User: A histidine sits on a helix in the middle of this site on D,D-heptose 1,7-bisphosphate phosphatase from Eubacteriales. How does the minibinder meet it?

Target: MKAAFLDRDGTIIRDYPDALWASVSYPEFLPGAIDALKLLRRKGYHIIVVTNQYLIGEGLLSFEQYSAFSRRFEQALRLQGLAVPDIFYCPHARGAGCACCKPAPGLIHQALQMYPQIALSASIVVGDSTGDEGLAAAFSLDFYGIGFTPSRGRPVASLWEAAQLAP

Starting binder: MSREERIERVYERFLAELREVFEEEGLDEEDFKAIAEYYKSMLDYASFPFEPRELEPEEERRYVRRFIASFLRLRRR

In silico complex, binder last:
Amino acid sequence: MKAAFLDRDGTIIRDYPDALWASVSYPEFLPGAIDALKLLRRKGYHIIVVTNQYLIGEGLLSFEQYSAFSRRFEQALRLQGLAVPDIFYCPHARGAGCACCKPAPGLIHQALQMYPQIALSASIVVGDSTGDEGLAAAFSLDFYGIGFTPSRGRPVASLWEAAQLAP
Amino acid sequence: MSREERIERVYERFLAELREVFEEEGLDEEDFKAIAEYYKSMLDYASFPFEPRELEPEEERRYVRRFIASFLRLRRR
């Protein structure tokens, strides 16, 4: 079993400034993201979302608002013919010192606790920030950086390009 | 069993296996304490959809070794 650990915001769906998130009702998929998810599944990757949701702990987004948006994200994926991925998220404020805010490894450890058969050596991380890069580094996972040149890994323009390059 | 009781059992099983690996490999006791605290923190702050489960012995050993490896990589200068 190999996994694709994917960031949500800026990778699968459009990201927004922190102050605007409470007013965002529905996800907007990035160009090529749905096709990328389908391609990764065709290549045998189990899709797992790993996302920092610090607005919850910082009080800019309620847990109910996050949950409602997350359910709409899941439904939007179903309407595109995709199985809903496992979603692991960190709700803590930045600087809280938690185990799960990327690049801290807790979100992947939550996934490994549920799926201990994941072959890490065959698994990948895709994300648009150095937090995702650091998470990948903690497990020596291949990393694809969207919109920047990572210290370790491959720069890509989109999740679609990462999906094309993934083995 | 309550979620709290399950988390406690999951933590105790992890610690038992962590101790065995540390004894086998002769690893630093300060790292044992730090890893145990880090794992407890992960369980205490885990988000609602994550429900930790009791692993089979071979799964627990694999998980513990991965946890050690990631922790040591994170600590690198």

Expert: That is the target's His109. The binder's Met42, Tyr63 and Phe67 pack against it, and Ser70 hydrogen-bonds to it. The binder's second and third helices, with the loop between them, cover the surrounding surface. Unless I say otherwise, residues numbered up to 77 are the binder's and higher ones the target's.

Every structure and binding outcome here is computed, with no experiment behind it. Each variant is made from, and compared with, the best design so far.

User: What do Pro49Ala and Phe50Trp do?

Expert: Predicted binding stays about the same, so neither is kept. Ala49, at the end of helix 2, only grazes Ile87 and Tyr89. In the loop, Trp50 retains phenylalanine's packing on Phe88 and Gln110 but loses Gln113 and Met114, so the larger ring covers less of the site.

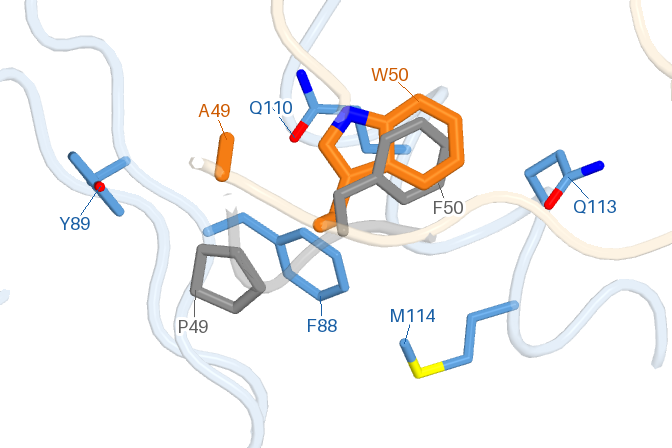
Close-up of Phe50Trp and Pro49Ala near target Phe88, Tyr89 and Gln110, with old side chains gray, new ones orange and target residues blue. Only one of the repeated predictions is pictured each time, with dashes for its possible hydrogen bonds; the text follows the consensus of the predictions, so the two can differ.

User: And Pro52Lys with Ser70Ala?

Expert: That is a large predicted loss, and no reliable binding arrangement emerges. Alanine lacks the hydroxyl through which Ser70, on helix 3, bonds to His109. Pro52 hardly contacts the target but may stiffen the loop. Either mutation could be responsible.

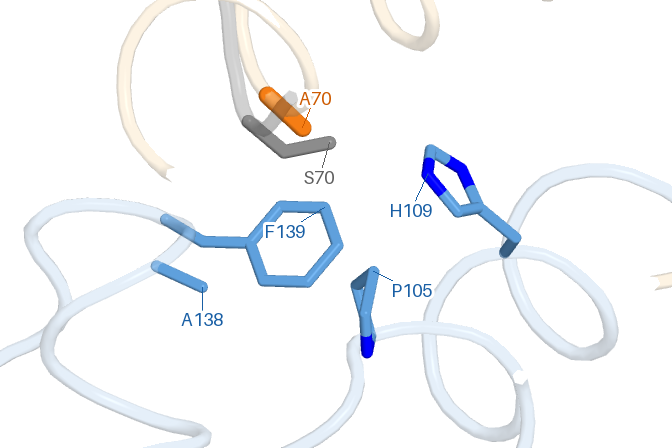
Ser70Ala beside target His109, Ala138 and Phe139.

User: How about Pro49Val and Arg66Ile?

Expert: They are predicted to weaken binding. Ile66 on helix 3 keeps arginine's packing on Leu112 and Leu120 and adds Phe139, but loses the hydrogen bonds to the Pro116 and Ile118 backbone. Val49 makes only glancing contact. Helix 2 also loses some packing on Gly106 and Tyr89, so the cause is hard to place.

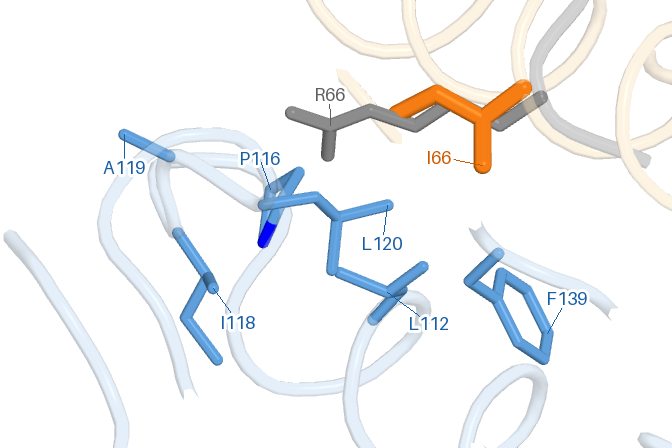
Arg66Ile with target Leu112, Pro116, Ile118, Leu120 and Phe139.

User: What about Ala46Gly and Glu59Tyr?

Expert: The calculation strongly disfavors them. Tyr59 on helix 3 adds Gln117 to glutamate's contact with Pro116, but the binder shifts, and Tyr38 and Arg66 lose hydrogen bonds to Ala99 and Pro116, respectively. Gly46 gives up a faint contact with Gln110 and may loosen helix 2, since glycine is a poor helix former.

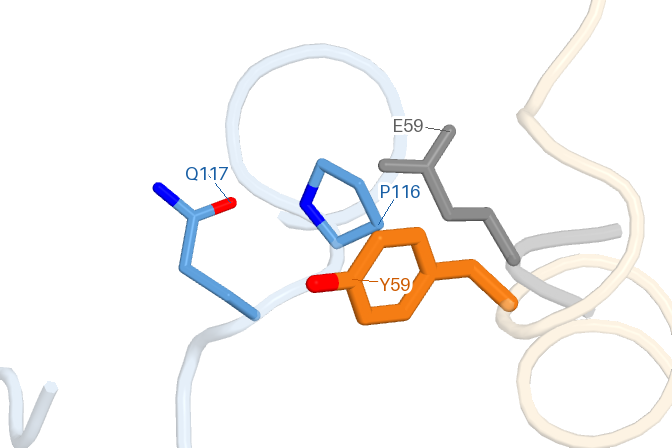
Glu59Tyr next to target Pro116 and Gln117.

User: How do Arg53His and Phe67Thr fare?

Expert: This variant is a poorer predicted binder. His53 in the loop keeps its backbone hydrogen bond to Gln113 while trading Pro116 for Met114. Thr67 on helix 3 still touches His109, though Met42 no longer does. A small polar side chain may cover the histidine less well than an aromatic ring.

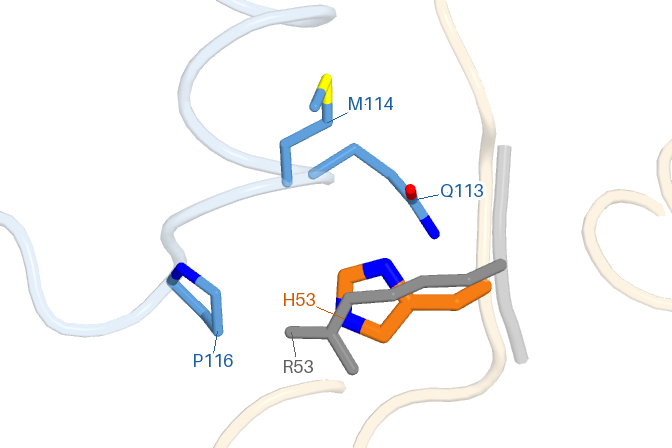
Arg53His near target Gln113, Met114 and Pro116.

User: And Pro52Asn with Arg73Tyr?

Expert: Predicted binding weakens sharply, and the binder cannot be placed with confidence. Arg73, late in helix 3, had hydrogen bonds to Ser140 and the Ala138 backbone. Pro52 is also replaced, as in an earlier large loss, which hints that its rigidity matters without proving it.

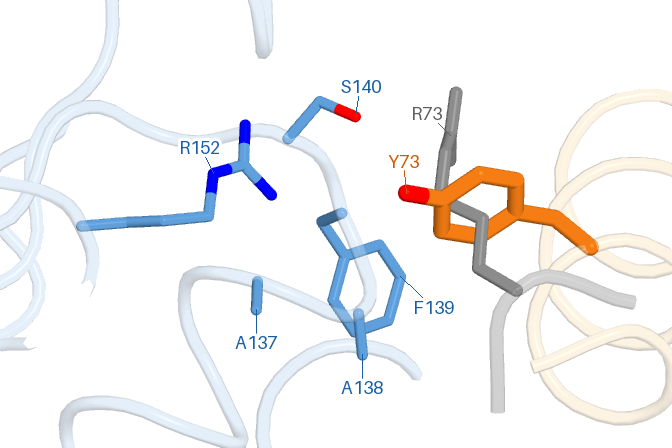
Arg73Tyr beside target Ala138, Phe139 and Ser140.

User: What happens with Arg62His and Ser70Phe?

Expert: They give a predicted loss. His62 on helix 3 preserves the hydrogen bond to the Pro116 backbone. Phe70 spreads over Pro105, His109, Ala138 and Phe139 but cannot hydrogen-bond to the histidine. Tyr63 stops packing on His109 and Tyr38 leaves Ala99, suggesting that the added bulk disturbs the fit.

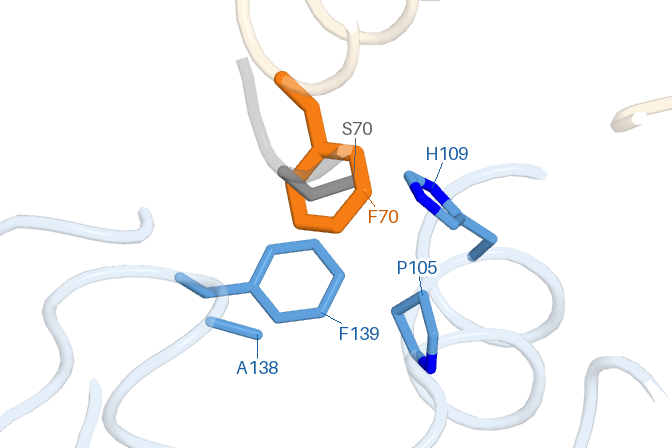
Ser70Phe among target Pro105, His109, Ala138 and Phe139.

User: What about Phe48Trp and Arg73Phe?

Expert: The prediction is essentially unchanged, and neither is carried forward. Position 48 on helix 2 just brushes Tyr89 with either ring. Phe73 exchanges arginine's hydrogen bonds for packing on Ala137 and Ala138. Those bonds therefore look dispensable, which casts more suspicion on Pro52Asn in the Arg73Tyr variant.

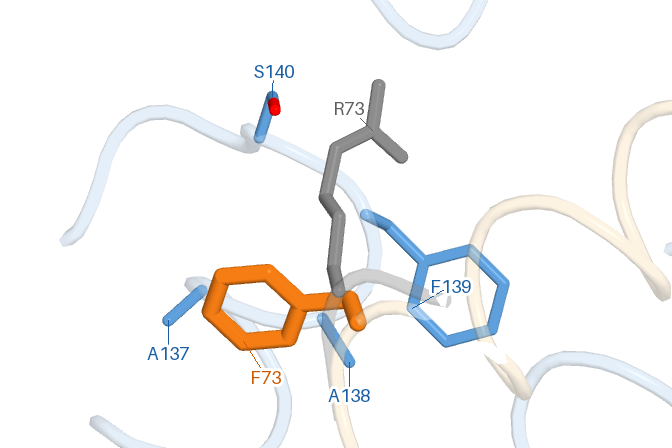
Arg73Phe with target Ala137, Ala138 and Ser140.

User: And Phe48Leu with Pro49Gly?

Expert: The calculation finds little difference, so the starting design stays. Neither new residue makes lasting contact with the target, and the old pair offered only Phe48's light touch on Tyr89. There seems to be little to lose here.

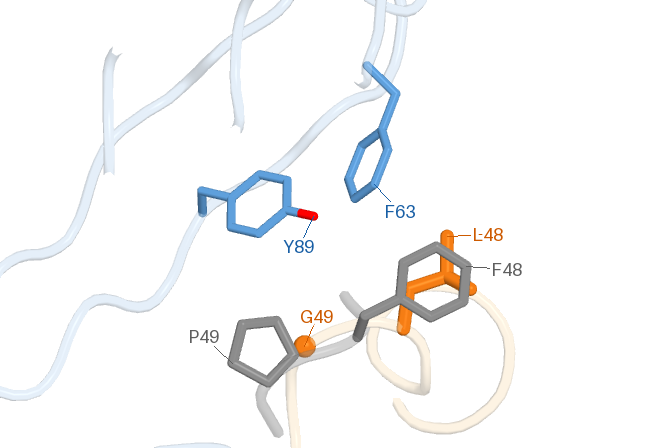
Phe48Leu and Pro49Gly near the target's Phe63 and Tyr89.

User: How do Phe67Asp and Arg76Leu do?

Expert: They are heavily disfavored by the calculation, which finds no dependable placement. Arg76, at the end of helix 3, had no stable contact, whereas Phe67 lay against His109. Putting a charge where a nonpolar ring packed is the likelier cause, although the pair does not isolate it.

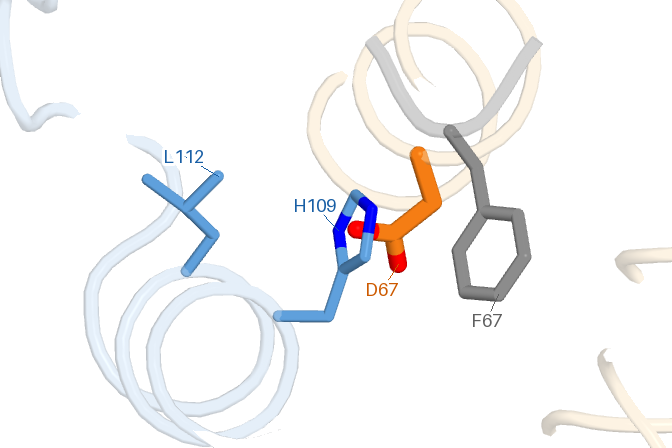
Phe67Asp, laid onto the earlier design's pose, with target His109 and Leu112.

User: What about Tyr63Trp and Arg73Asn?

Expert: The result is a much poorer predicted binder, with no trustworthy model of the complex. Tyr63 on helix 3 packed on His109, Leu112 and Gln113 and hydrogen-bonded to the His109 backbone. Tryptophan is bulkier and lacks that hydroxyl. Since position 73 tolerated phenylalanine, Tyr63Trp is the stronger suspect.

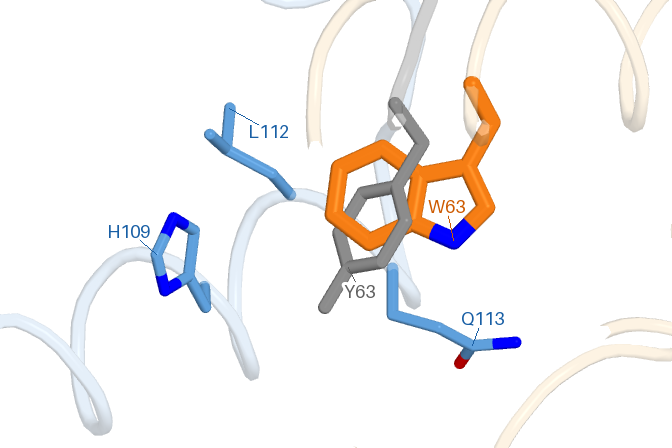
Tyr63Trp against target His109, Leu112 and Gln113.

User: And Pro49Ile with Phe50Met?

Expert: These are predicted to weaken binding. Ile49 gains packing on Tyr89 as Ser47 loses it. Met50 holds Gln110 and Met114 but lets go of Phe88 and Gln113. A flexible chain may be an inadequate substitute for a flat ring beside Phe88.

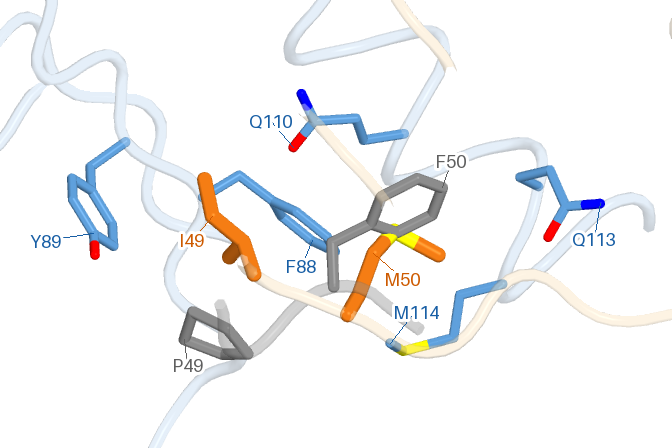
Phe50Met and Pro49Ile with target Phe88, Tyr89, Gln110, Gln113 and Met114.

User: How about Pro49Asn and Phe50Tyr?

Expert: They are predicted to strengthen binding, and this becomes the best design so far. Where proline had no lasting contact, Asn49 packs on Phe88 and Tyr89 and hydrogen-bonds to Gln110 and the Tyr89 backbone. Tyr50 keeps all of phenylalanine's packing and adds a hydrogen bond to Gln113. Both seem to supply polar partners that the earlier nonpolar residues could not, though their shares cannot be separated.

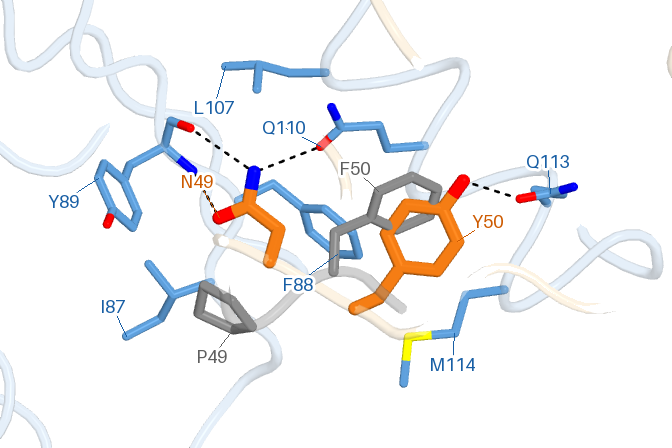
Phe50Tyr and Pro49Asn with target Phe88, Tyr89, Gln110 and Gln113.

User: From that design, what do Arg66Thr and Leu74Tyr do?

Expert: They bring a predicted gain, and both are kept. Tyr74, late in helix 3, extends leucine's contact with Pro105 to Pro103 and Ala104, plausibly because a broad ring suits this nonpolar loop. Thr66 gives up all of arginine's contacts and packs on Phe139 instead. Arg66's hydrogen bonds thus appear inessential, and losing them may not explain the Arg66Ile result.

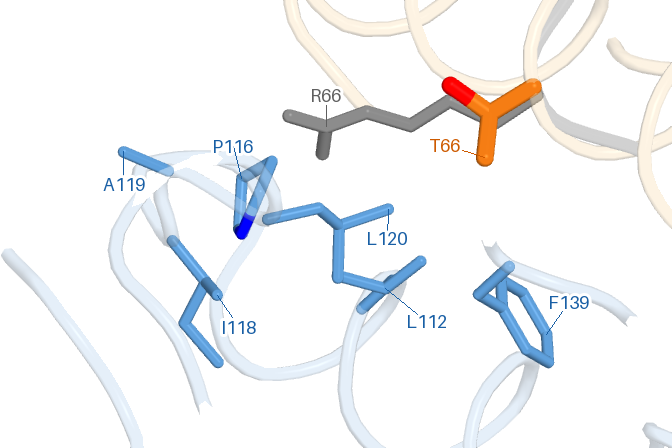
Arg66Thr near target Leu112, Pro116, Leu120 and Phe139.

User: And Tyr63His with Ser70Asn?

Expert: That is a large predicted loss, leaving no credible placement for the binder. Both mutations alter hydrogen-bond partners of His109. Histidine is shorter than tyrosine and asparagine longer than serine, so staying polar may be insufficient when the reach changes.

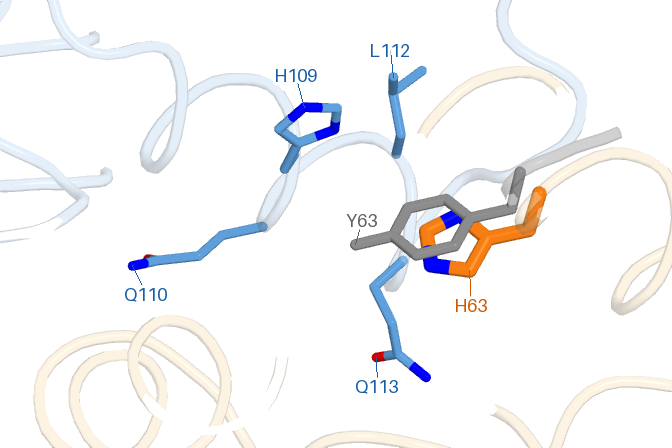
Tyr63His with target His109, Gln110, Leu112 and Gln113.

User: What about Asp31Ala, Tyr38Phe and Arg77Gln?

Expert: The calculation favors this variant, and all three are kept. Phe38 on helix 2 still packs on Ala99 and Pro105 without tyrosine's hydrogen bond to the Ala99 backbone, so that bond looks optional. At the binder's tail, Arg77 only skimmed the surface, while Gln77 packs on Gly134 and hydrogen-bonds to its backbone. Ala31 makes no steady contact but may stabilize helix 2. No single mutation can take the credit.

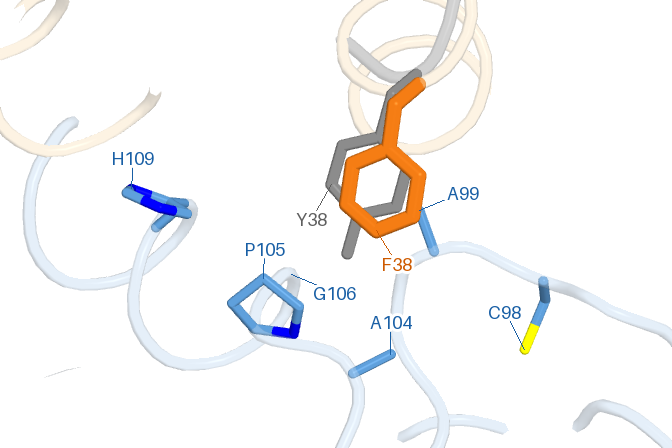
Tyr38Phe beside target Ala99, Pro105 and His109.

User: Which design is best overall?

Expert: The one carrying Asp31Ala, Tyr38Phe, Pro49Asn, Phe50Tyr, Arg66Thr, Leu74Tyr and Arg77Gln. It is a far better predicted binder than the start, with a confidently modelled interface.

Final binder: MSREERIERVYERFLAELREVFEEEGLDEEAFKAIAEFYKSMLDYASFNYEPRELEPEEERRYVRTFIASFLRYRRQ

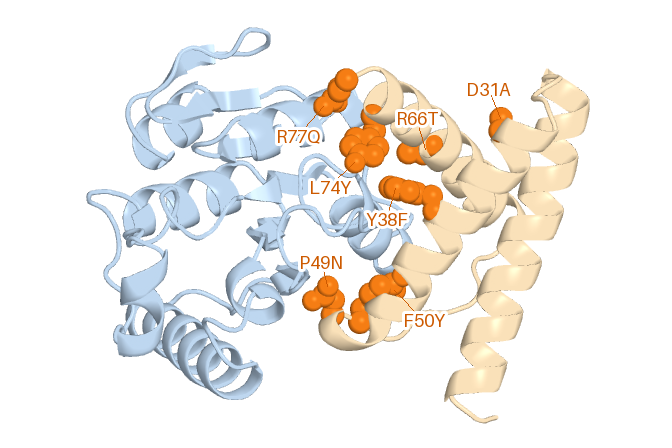
The whole final complex, with the target pale blue, the binder pale orange and side chains that differ from the start as orange spheres.

User: So what does this target want from a binder?

Expert: The predictions favor enclosing His109 with Met42, the rings of Tyr63 and Phe67, and the small hydroxyl side chain of Ser70. Toward Phe88, Tyr89, Gln110 and Gln113, they favor packing combined with hydrogen bonding, through asparagine at 49 and tyrosine at 50. Around Pro105 they favor aromatic rings at 38 and 74. Threonine at 66 and glutamine at 77 fit near Phe139 and Gly134, while 48 and 73 allow some variation.

Every variant that replaces Pro52, Tyr63, Phe67 or Ser70 is disfavored, as are those with methionine at 50 or glycine at 46 paired with tyrosine at 59. These mutations all come in combinations, so individual blame is inferred, but the predictions argue most consistently against changing the size or polarity of the side chains around His109.